# Substitutions in a minibinder against a glycosyl transferase family 28 protein

The target was a glycosyl transferase family 28 C-terminal domain-containing protein from Streptosporangiales.

Target sequence: MGERVNTDARPLVLVTVGTDHHPFDRLTGWIERWLESRGGTVRCVVQNGTSRAVRGAECHTMLPHGELRTLMEQAAAIVCQGGPGGITESRSAGRLPIVVPRTARLGEHVDDHQIRFTQVMAASGRIALAGSEAELTAHLDAALAGPSRYRVTPDGGTSPVATTLLFGELVGDLVARPRGRARLRRD

Starting binder: MSEEEKKIKEILKFVRKSATLEEMYFFVDHLDKEIEDYEEEDDEESKEKIELLKELRKRLLKIIDEQ

Computed backbone of the complex, before any changes:
């Protein structure tokens, strides 16, 4: 079994499309064309989930959180889909993510809430929004040419982990099935 | 009012009192993942849970729109 030793000196680009059941083949396709244009000068790692693999990239259906975090800390550029998890993780790793939102019209999500969310995040300077292939390409080329433009100081504030965990507990309680707690209900 | 409606109202009260706009979008993302998980189970109990989650999601998006 051959394990490849990674001695790659090429700049790293990390792409995460999320674990959504809807494929995001538009994004993986855009990345593939961009990589072709770079002529093998970029190391690209893609967490492709349910999306098509990207020729010229190291593709993983899923990456453990620790590995993903390590890659984020090494990347010259991070490309995320428009969900909040990848954005927050990229920023906590000191990176301004390049973000392509999913759209319902293209079958990439159930509605267009990512478009609204990413517009809010872009207006506050928290992401570099790519609303087109040309914008994605421009951001990627700029990040390789001057990585400091895509660095951020991680916010001194806390991650929303605590409130999200409480929300999850409340949602779990909402959908929990009543079980034998009241004997009358068993009849 | 139903027990489920009471729980939905409790959740929305928490959201209005304690959540930032960014956190509200995290909550939508959480609901989407829960709905997807239940859709894979494809039974009648899961269909009822999906409808509750979709109702909560709808009301949460209304709160977001008010921001």
């Amino acid at each position: 079994m051959g394990e490849r030793v990674n001695t790659d000196a090429r700049p790293l680009v990390l792409v995460t499309v999320g674990t959504d059941h809807h494929p995001f083949d538009r994004l993986t396709g855009w990345i593939e064309r961009w990589l072709e244009s770079r002529g093998g000068t970029v190391r690209c790692v893609v967490q492709n989930g349910t999306s098509r693999a990207v020729r010229g990239a190291e593709c993983h259906t899923m990456l453990p959180h620790g590995e993903l975090r390590t890659l984020m800390e090494q990347a010259a550029a991070i490309v995320c889909q428009g969900g909040p998890g990848g954005i927050t993780e990229s920023r906590s790793a000191g990176r301004l993510p390049i973000v392509v939102p999913r759209t319902a019209r293209l079958g990439e999500h159930v509605d267009d809430h990512q478009i609204r969310f990413t517009q809010v995040m872009a207006a506050s300077g928290r992401i570099a929004l790519a609303g087109s292939e040309a914008e994605l390409t421009a951001h990627l080329d700029a990040a390789l040419a001057g990585p400091s433009r895509y660095r951020v100081t991680p916010d001194g504030g806390t991650s929303p982990v605590a409130t999200t965990l409480l929300f999850g507990e409340l949602v779990g309680d909402l959908v929990a099935r009543p079980r034998g707690r009241a004997r009358l209900r068993r009849d | 009012m139903s027990e489920e409606e009471k729980k939905i109202k409790e959740i929305l009260k928490f959201v209005r009192k304690s959540a930032t706009l960014e956190e509200m979008y995290f909550f939508v993302d959480h609901l989407d993942k829960e709905i997807e998980d239940y859709e894979e189970e494809d039974d009648e109990e899961s269909k009822e849970k999906i409808e509750l989650l979709k109702e909560l999601r709808k009301r949460l998006l209304k709160i977001i729109d008010e921001q």

All structures were predicted, and every binding outcome was computed from them rather than measured.

## Trial 1: K7L

Lys7, in the binder's first helix, lay against the target's Asp173 and Leu174, making a salt bridge and a backbone hydrogen bond with Asp173. With K7L applied, binding was predicted to weaken. Leucine touched Leu174 and Arg177, and the binder's Glu3 also reached Arg177, but this apparently could not make up for the lost polar bonds.

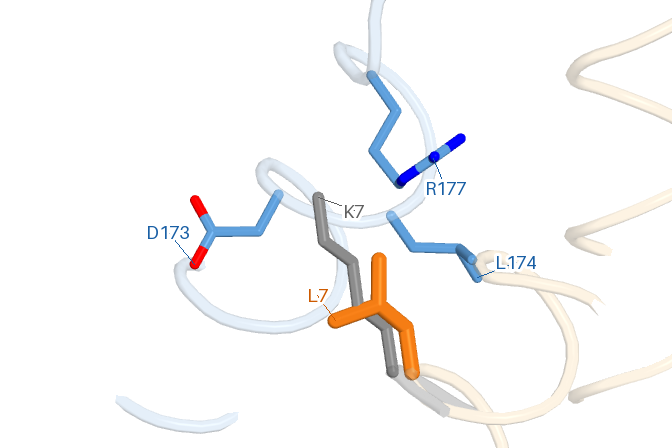
K7L beside target Asp173, Leu174 and Arg177, with the old side chain gray, the new one orange and target residues blue. Dashes in these pictures mark polar contacts in a single prediction; a bond that most other predictions lack is treated as absent in the text.

## Trial 2: E45D

Glu45, in the binder's third helix, had no consistent contact with the target. Shortening it to aspartate left predicted binding about the same. Asp45 formed a salt bridge with the target's Arg177, perhaps too exposed to water to count for much.

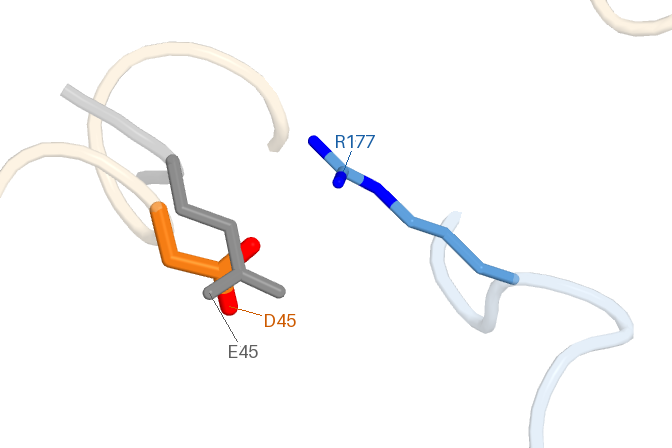
E45D with target Arg177.

## Trial 3: F27M

Phe27, in the binder's second helix, rested against the target's Thr163, Thr164 and Phe167. F27M appeared inconsequential for predicted binding. Methionine kept only the Phe167 contact, suggesting that a long, flexible hydrophobic side chain could stand in for the ring. The starting design remained the best design so far.

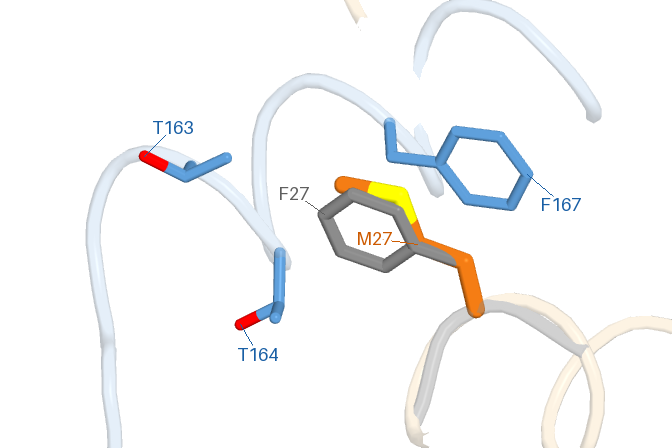
F27M with target Thr163, Thr164 and Phe167.

## Trial 4: Y25F

Tyr25, in the binder's second helix, leaned on the target's Phe117. For the Y25F variant, predicted affinity improved, and it became the best design so far.

Phe25 touched both Arg116 and Phe117. The backbone of the binder's Ile64 gained a hydrogen bond to Arg116, while its Phe26 lost contact with the target's Thr88. Removing the hydroxyl probably let the ring settle against this patch without burying a polar group.

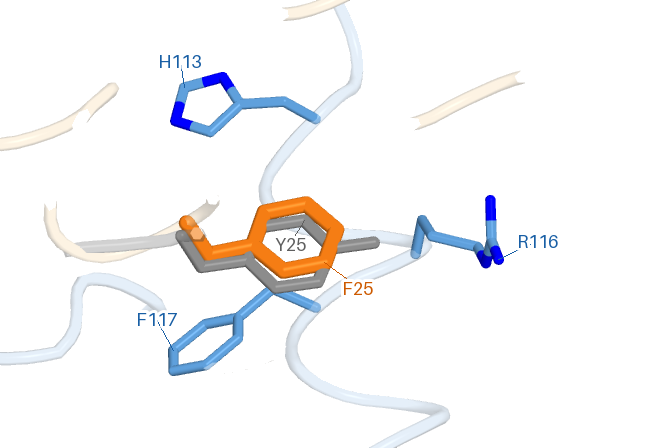
Y25F with target His113, Arg116 and Phe117.

## Trial 5: F27V

In the Y25F design, the binder's Phe27 touched the target's Thr163 and Phe167. After F27V, the binder was predicted to hold on far more loosely than the best design so far.

Valine kept only Phe167, and the binder also lost its Glu36 contact with target Asp20 and its Glu40 hydrogen bond to target His21. Methionine had given up Thr163 harmlessly, so the likelier problem was that short, β-branched valine filled the space poorly and suited the helix less well.

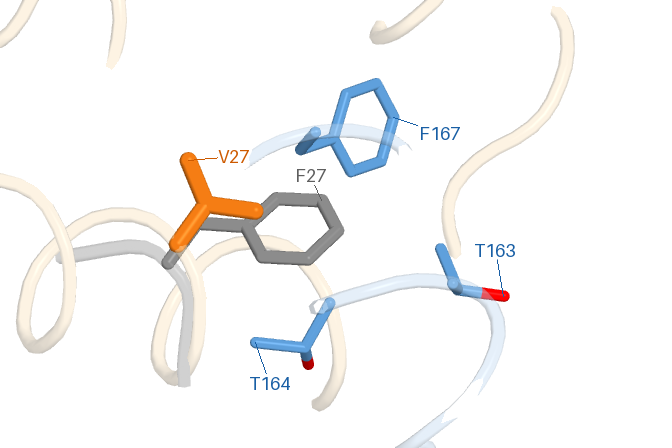
F27V with target Thr163, Thr164 and Phe167.

## Trial 6: L53V

Leu53, in the binder's third helix, sat against the target's Val175. With L53V applied, the modelled binding persisted essentially unchanged. Valine only grazed Val175, and the binder's Glu36 again lost contact with target Asp20, so neither contact seemed essential on its own.

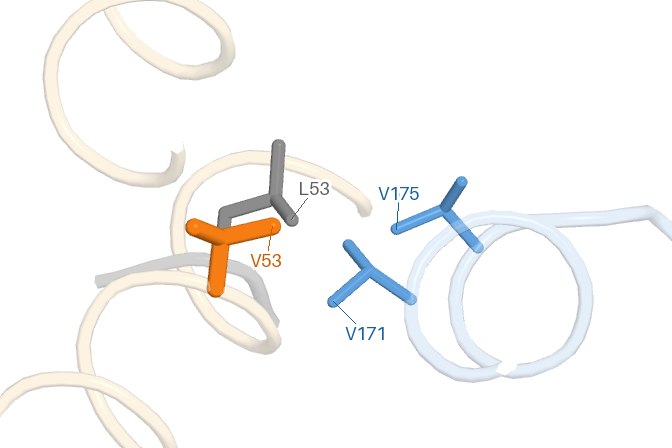
L53V with target Val171 and Val175.

## Trial 7: E4K

Glu4, near the start of the binder's first helix, just brushed the target's Leu174. Reversing its charge made no real difference to predicted binding. Lysine lay against Leu174 and hydrogen-bonded to its backbone, but such contacts at the rim were probably worth little.

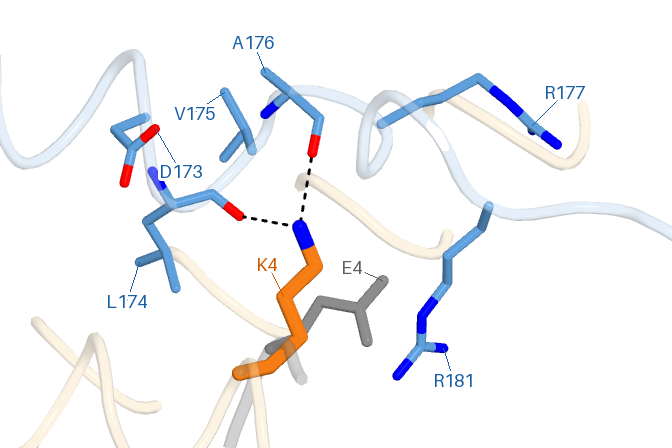
E4K with the target's Asp173 to Arg177 stretch and Arg181.

## Trial 8: L61K

Leu61, in the binder's third helix, made only glancing contact with the target's Asp111 and His113. L61K appeared highly detrimental to predicted binding. Lysine made the same faint contacts, so these did not explain the drop. Possibly the leucine helped hold the binder's helices together, a job a charged side chain would do badly.

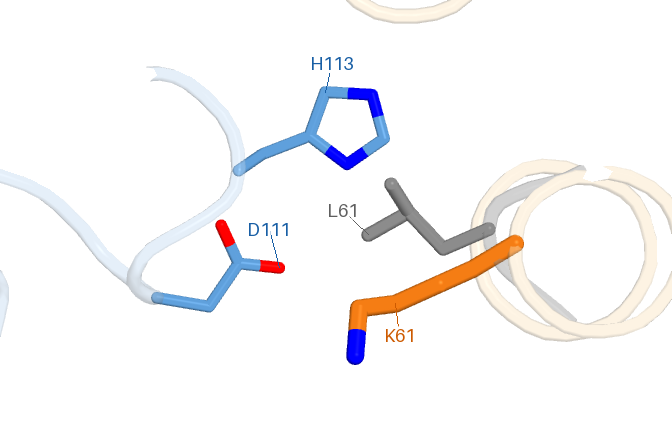
L61K with target Asp111 and His113.

## Trial 9: L52M

The binder's Leu52, also in the third helix, touched the target's Leu174. For the L52M variant, computed affinity held steady. Methionine reached both Leu174 and Val175, while the binder's Glu36 lost contact with target Asp20. Either hydrophobic side chain seemed adequate for this nonpolar patch.

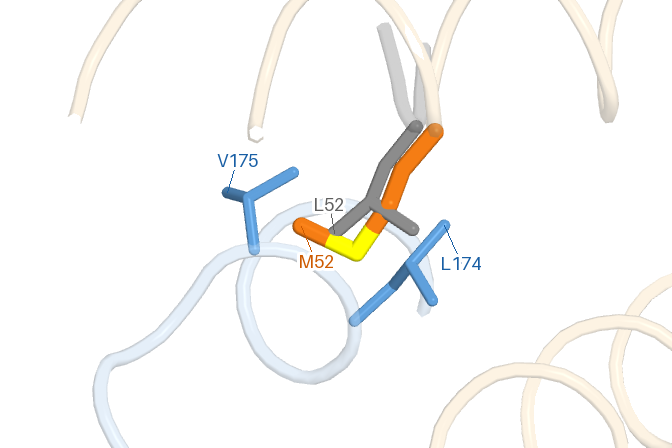
L52M with target Leu174 and Val175.

## Trial 10: D29E

Asp29, in the binder's second helix, nestled against the target's Pro84. After D29E, the predicted grip was far looser than that of the best design so far.

Glutamate still touched Pro84, but the binder's Glu36 lost contact with target Asp20, and its Glu40 lost the hydrogen bond to target His21. Since the charge was unchanged, the extra methylene may have been too much for a snug site, nudging the helix out of position.

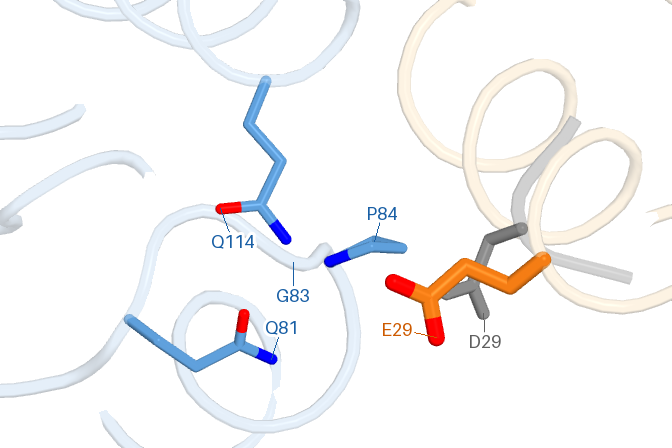
D29E with target Gln81, Gly83, Pro84 and Gln114.

## Trial 11: E36Q

Glu36, further along the binder's second helix, touched the target's Asp20 and His21 and hydrogen-bonded to the His21 backbone, placing its negative charge close to that of Asp20. With E36Q applied, binding was predicted to strengthen, making Y25F/E36Q the best design so far.

Gln36 kept those contacts and added hydrogen bonds to the Thr19 backbone and the His21 side chain. The neutral amide likely helped twice over, removing the repulsion and supplying a hydrogen-bond donor that glutamate lacked.

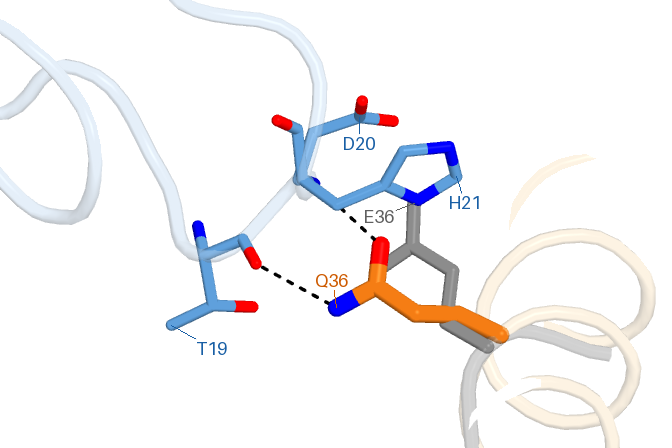
E36Q with target Thr19, Asp20 and His21.

## Trial 12: F27M

F27M was tried again, now on Y25F/E36Q, where the binder's Phe27 still touched the target's Thr163 and Phe167. It did not appreciably change predicted binding. Methionine once more kept only Phe167, supporting the idea that this position needed hydrophobic bulk more than an aromatic ring.

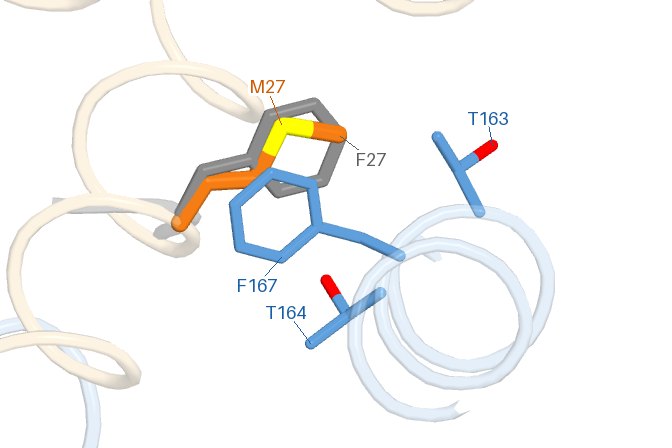
F27M in the Y25F/E36Q design, with target Thr163, Thr164 and Phe167.

## Trial 13: E51M

Glu51, in the binder's third helix, did not reliably touch the target. E51M appeared neutral for computed binding. Methionine found no lasting partner either, so the added hydrophobicity presumably had nothing to work with.

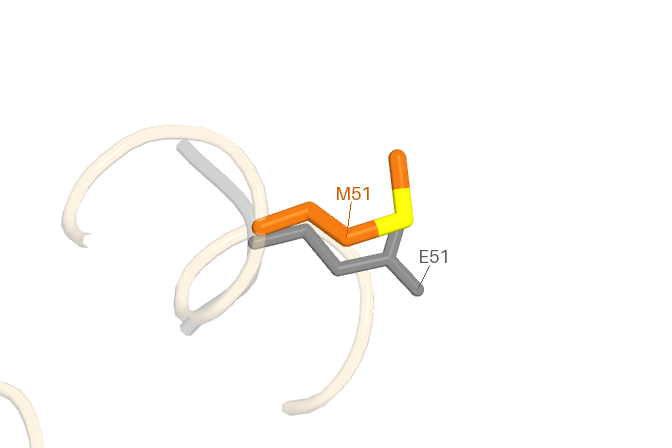
E51M, with no target residue near enough to be drawn.

## Trial 14: K49R

Lys49, in the binder's third helix, lay against the target's Val175, near the similarly charged Arg177 and Arg181. For the K49R variant, predicted affinity stayed about level. Arginine kept the Val175 contact and hydrogen-bonded to its backbone, and the binder's Asp32 picked up a contact with target His109. These additions seemed to matter little, and the side chain remained positive in an arginine-rich neighborhood.

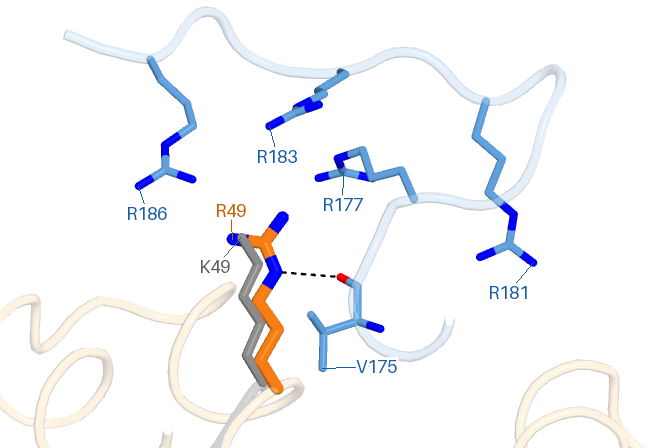
K49R with target Val175, Arg177, Arg181, Arg183 and Arg186.

## Trial 15: E45D

In Y25F/E36Q, unlike the starting design, the binder's Glu45 touched the target's Arg177 and formed a salt bridge with it. After E45D, the binder was expected to hold on about as tightly as the best design so far. Aspartate kept the salt bridge, so either acid apparently served.

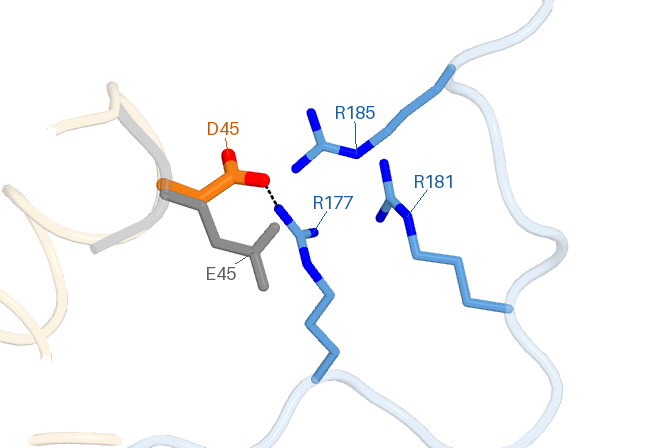
E45D with target Arg177, Arg181 and Arg185.

## Trial 16: S18N

Ser18, in the binder's first helix, had no persistent contact with the target. With S18N applied, predicted binding stayed much as it was. Asparagine just skimmed the target's Thr163, probably too lightly to contribute.

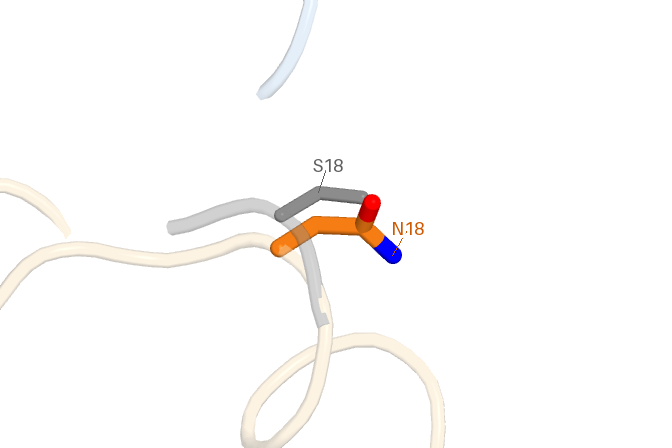
S18N, with no target residue close enough to be shown.

## Trial 17: R57K

Arg57, in the binder's third helix, formed a salt bridge with the target's Asp111. Swapping it for lysine hurt predicted binding.

Lysine kept the bridge, but the binder's Asp32 now sat close to Asp111, bringing two negative charges together. Arginine's broader guanidinium group may have been better at engaging Asp111 and offsetting the nearby acid.

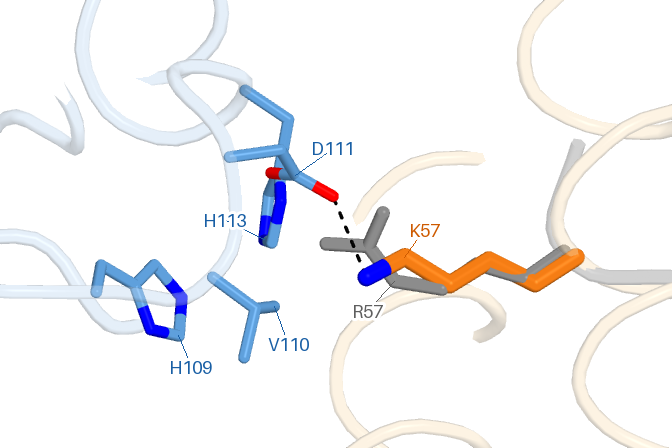
R57K with target His109, Val110, Asp111 and His113.

## Trial 18: D29N

D29N replaced the binder's Asp29, which rested on the target's Pro84, with a neutral residue of similar size. It appeared detrimental to predicted binding, though less so than D29E had been.

Asparagine still touched Pro84, and the binder's His30 gained a contact with target Val171, so the contacts offered no clear explanation. Taken together, the two variants suggested that both aspartate's short length and its charge mattered.

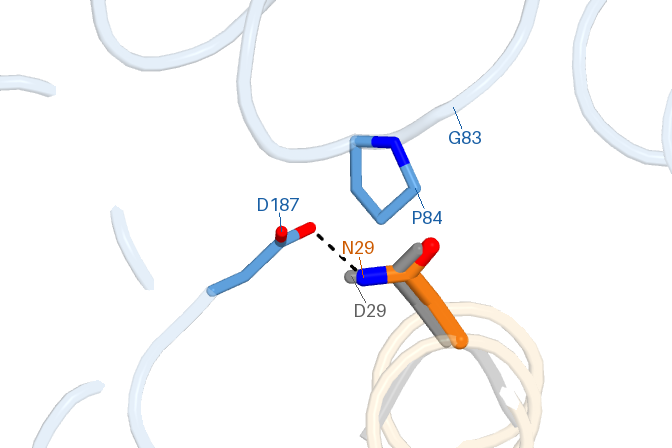
D29N with target Gly83, Pro84 and Asp187.

## The best design and what this target wants

The best design overall was Y25F/E36Q, with better predicted binding than the start.

Final binder: MSEEEKKIKEILKFVRKSATLEEMFFFVDHLDKEIQDYEEEDDEESKEKIELLKELRKRLLKIIDEQ

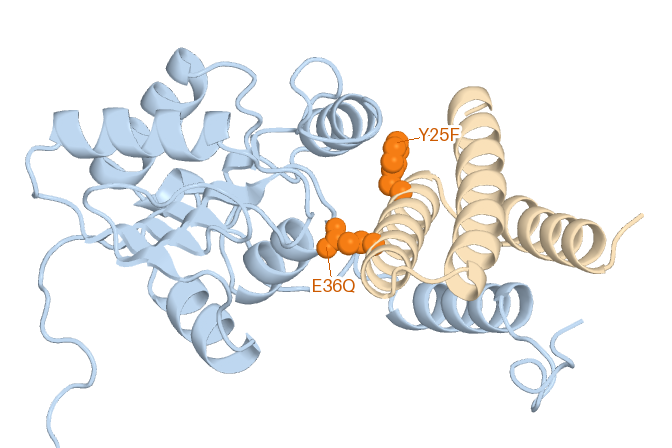
The final complex, with the target pale blue, the binder pale orange and the substituted Phe25 and Gln36 side chains as orange spheres.

The predictions favored a hydrophobic face against the target helix bearing Phe167, Leu170, Val171, Leu174 and Val175. Binder residues Ile8, Ile11, Phe14, Val15, Phe27, Leu31, Tyr38, Leu52 and Leu53 supplied it, though only positions 27, 52 and 53 were varied. Position 27 needed a large hydrophobic side chain, phenylalanine or methionine, while 52 accepted methionine and 53 accepted valine. Against the target's Arg116 and Phe117, position 25 did better with phenylalanine than tyrosine.

Among the polar contacts, the predictions favored neutral glutamine at binder position 36 for the target's Thr19 to His21 loop, aspartate at 29 beside Pro84, arginine at 57 for Asp111, and lysine at 7 for the Asp173 backbone. The substitutions tried at 4, 18, 45, 49 and 51 made little difference, even when they added a hydrogen bond or salt bridge.

The choices to avoid were an acid at 36, leucine at 7, asparagine at 29 and lysine at 57. The largest predicted losses came from valine at 27, glutamate at 29 and lysine in place of Leu61, even though that leucine hardly met the target.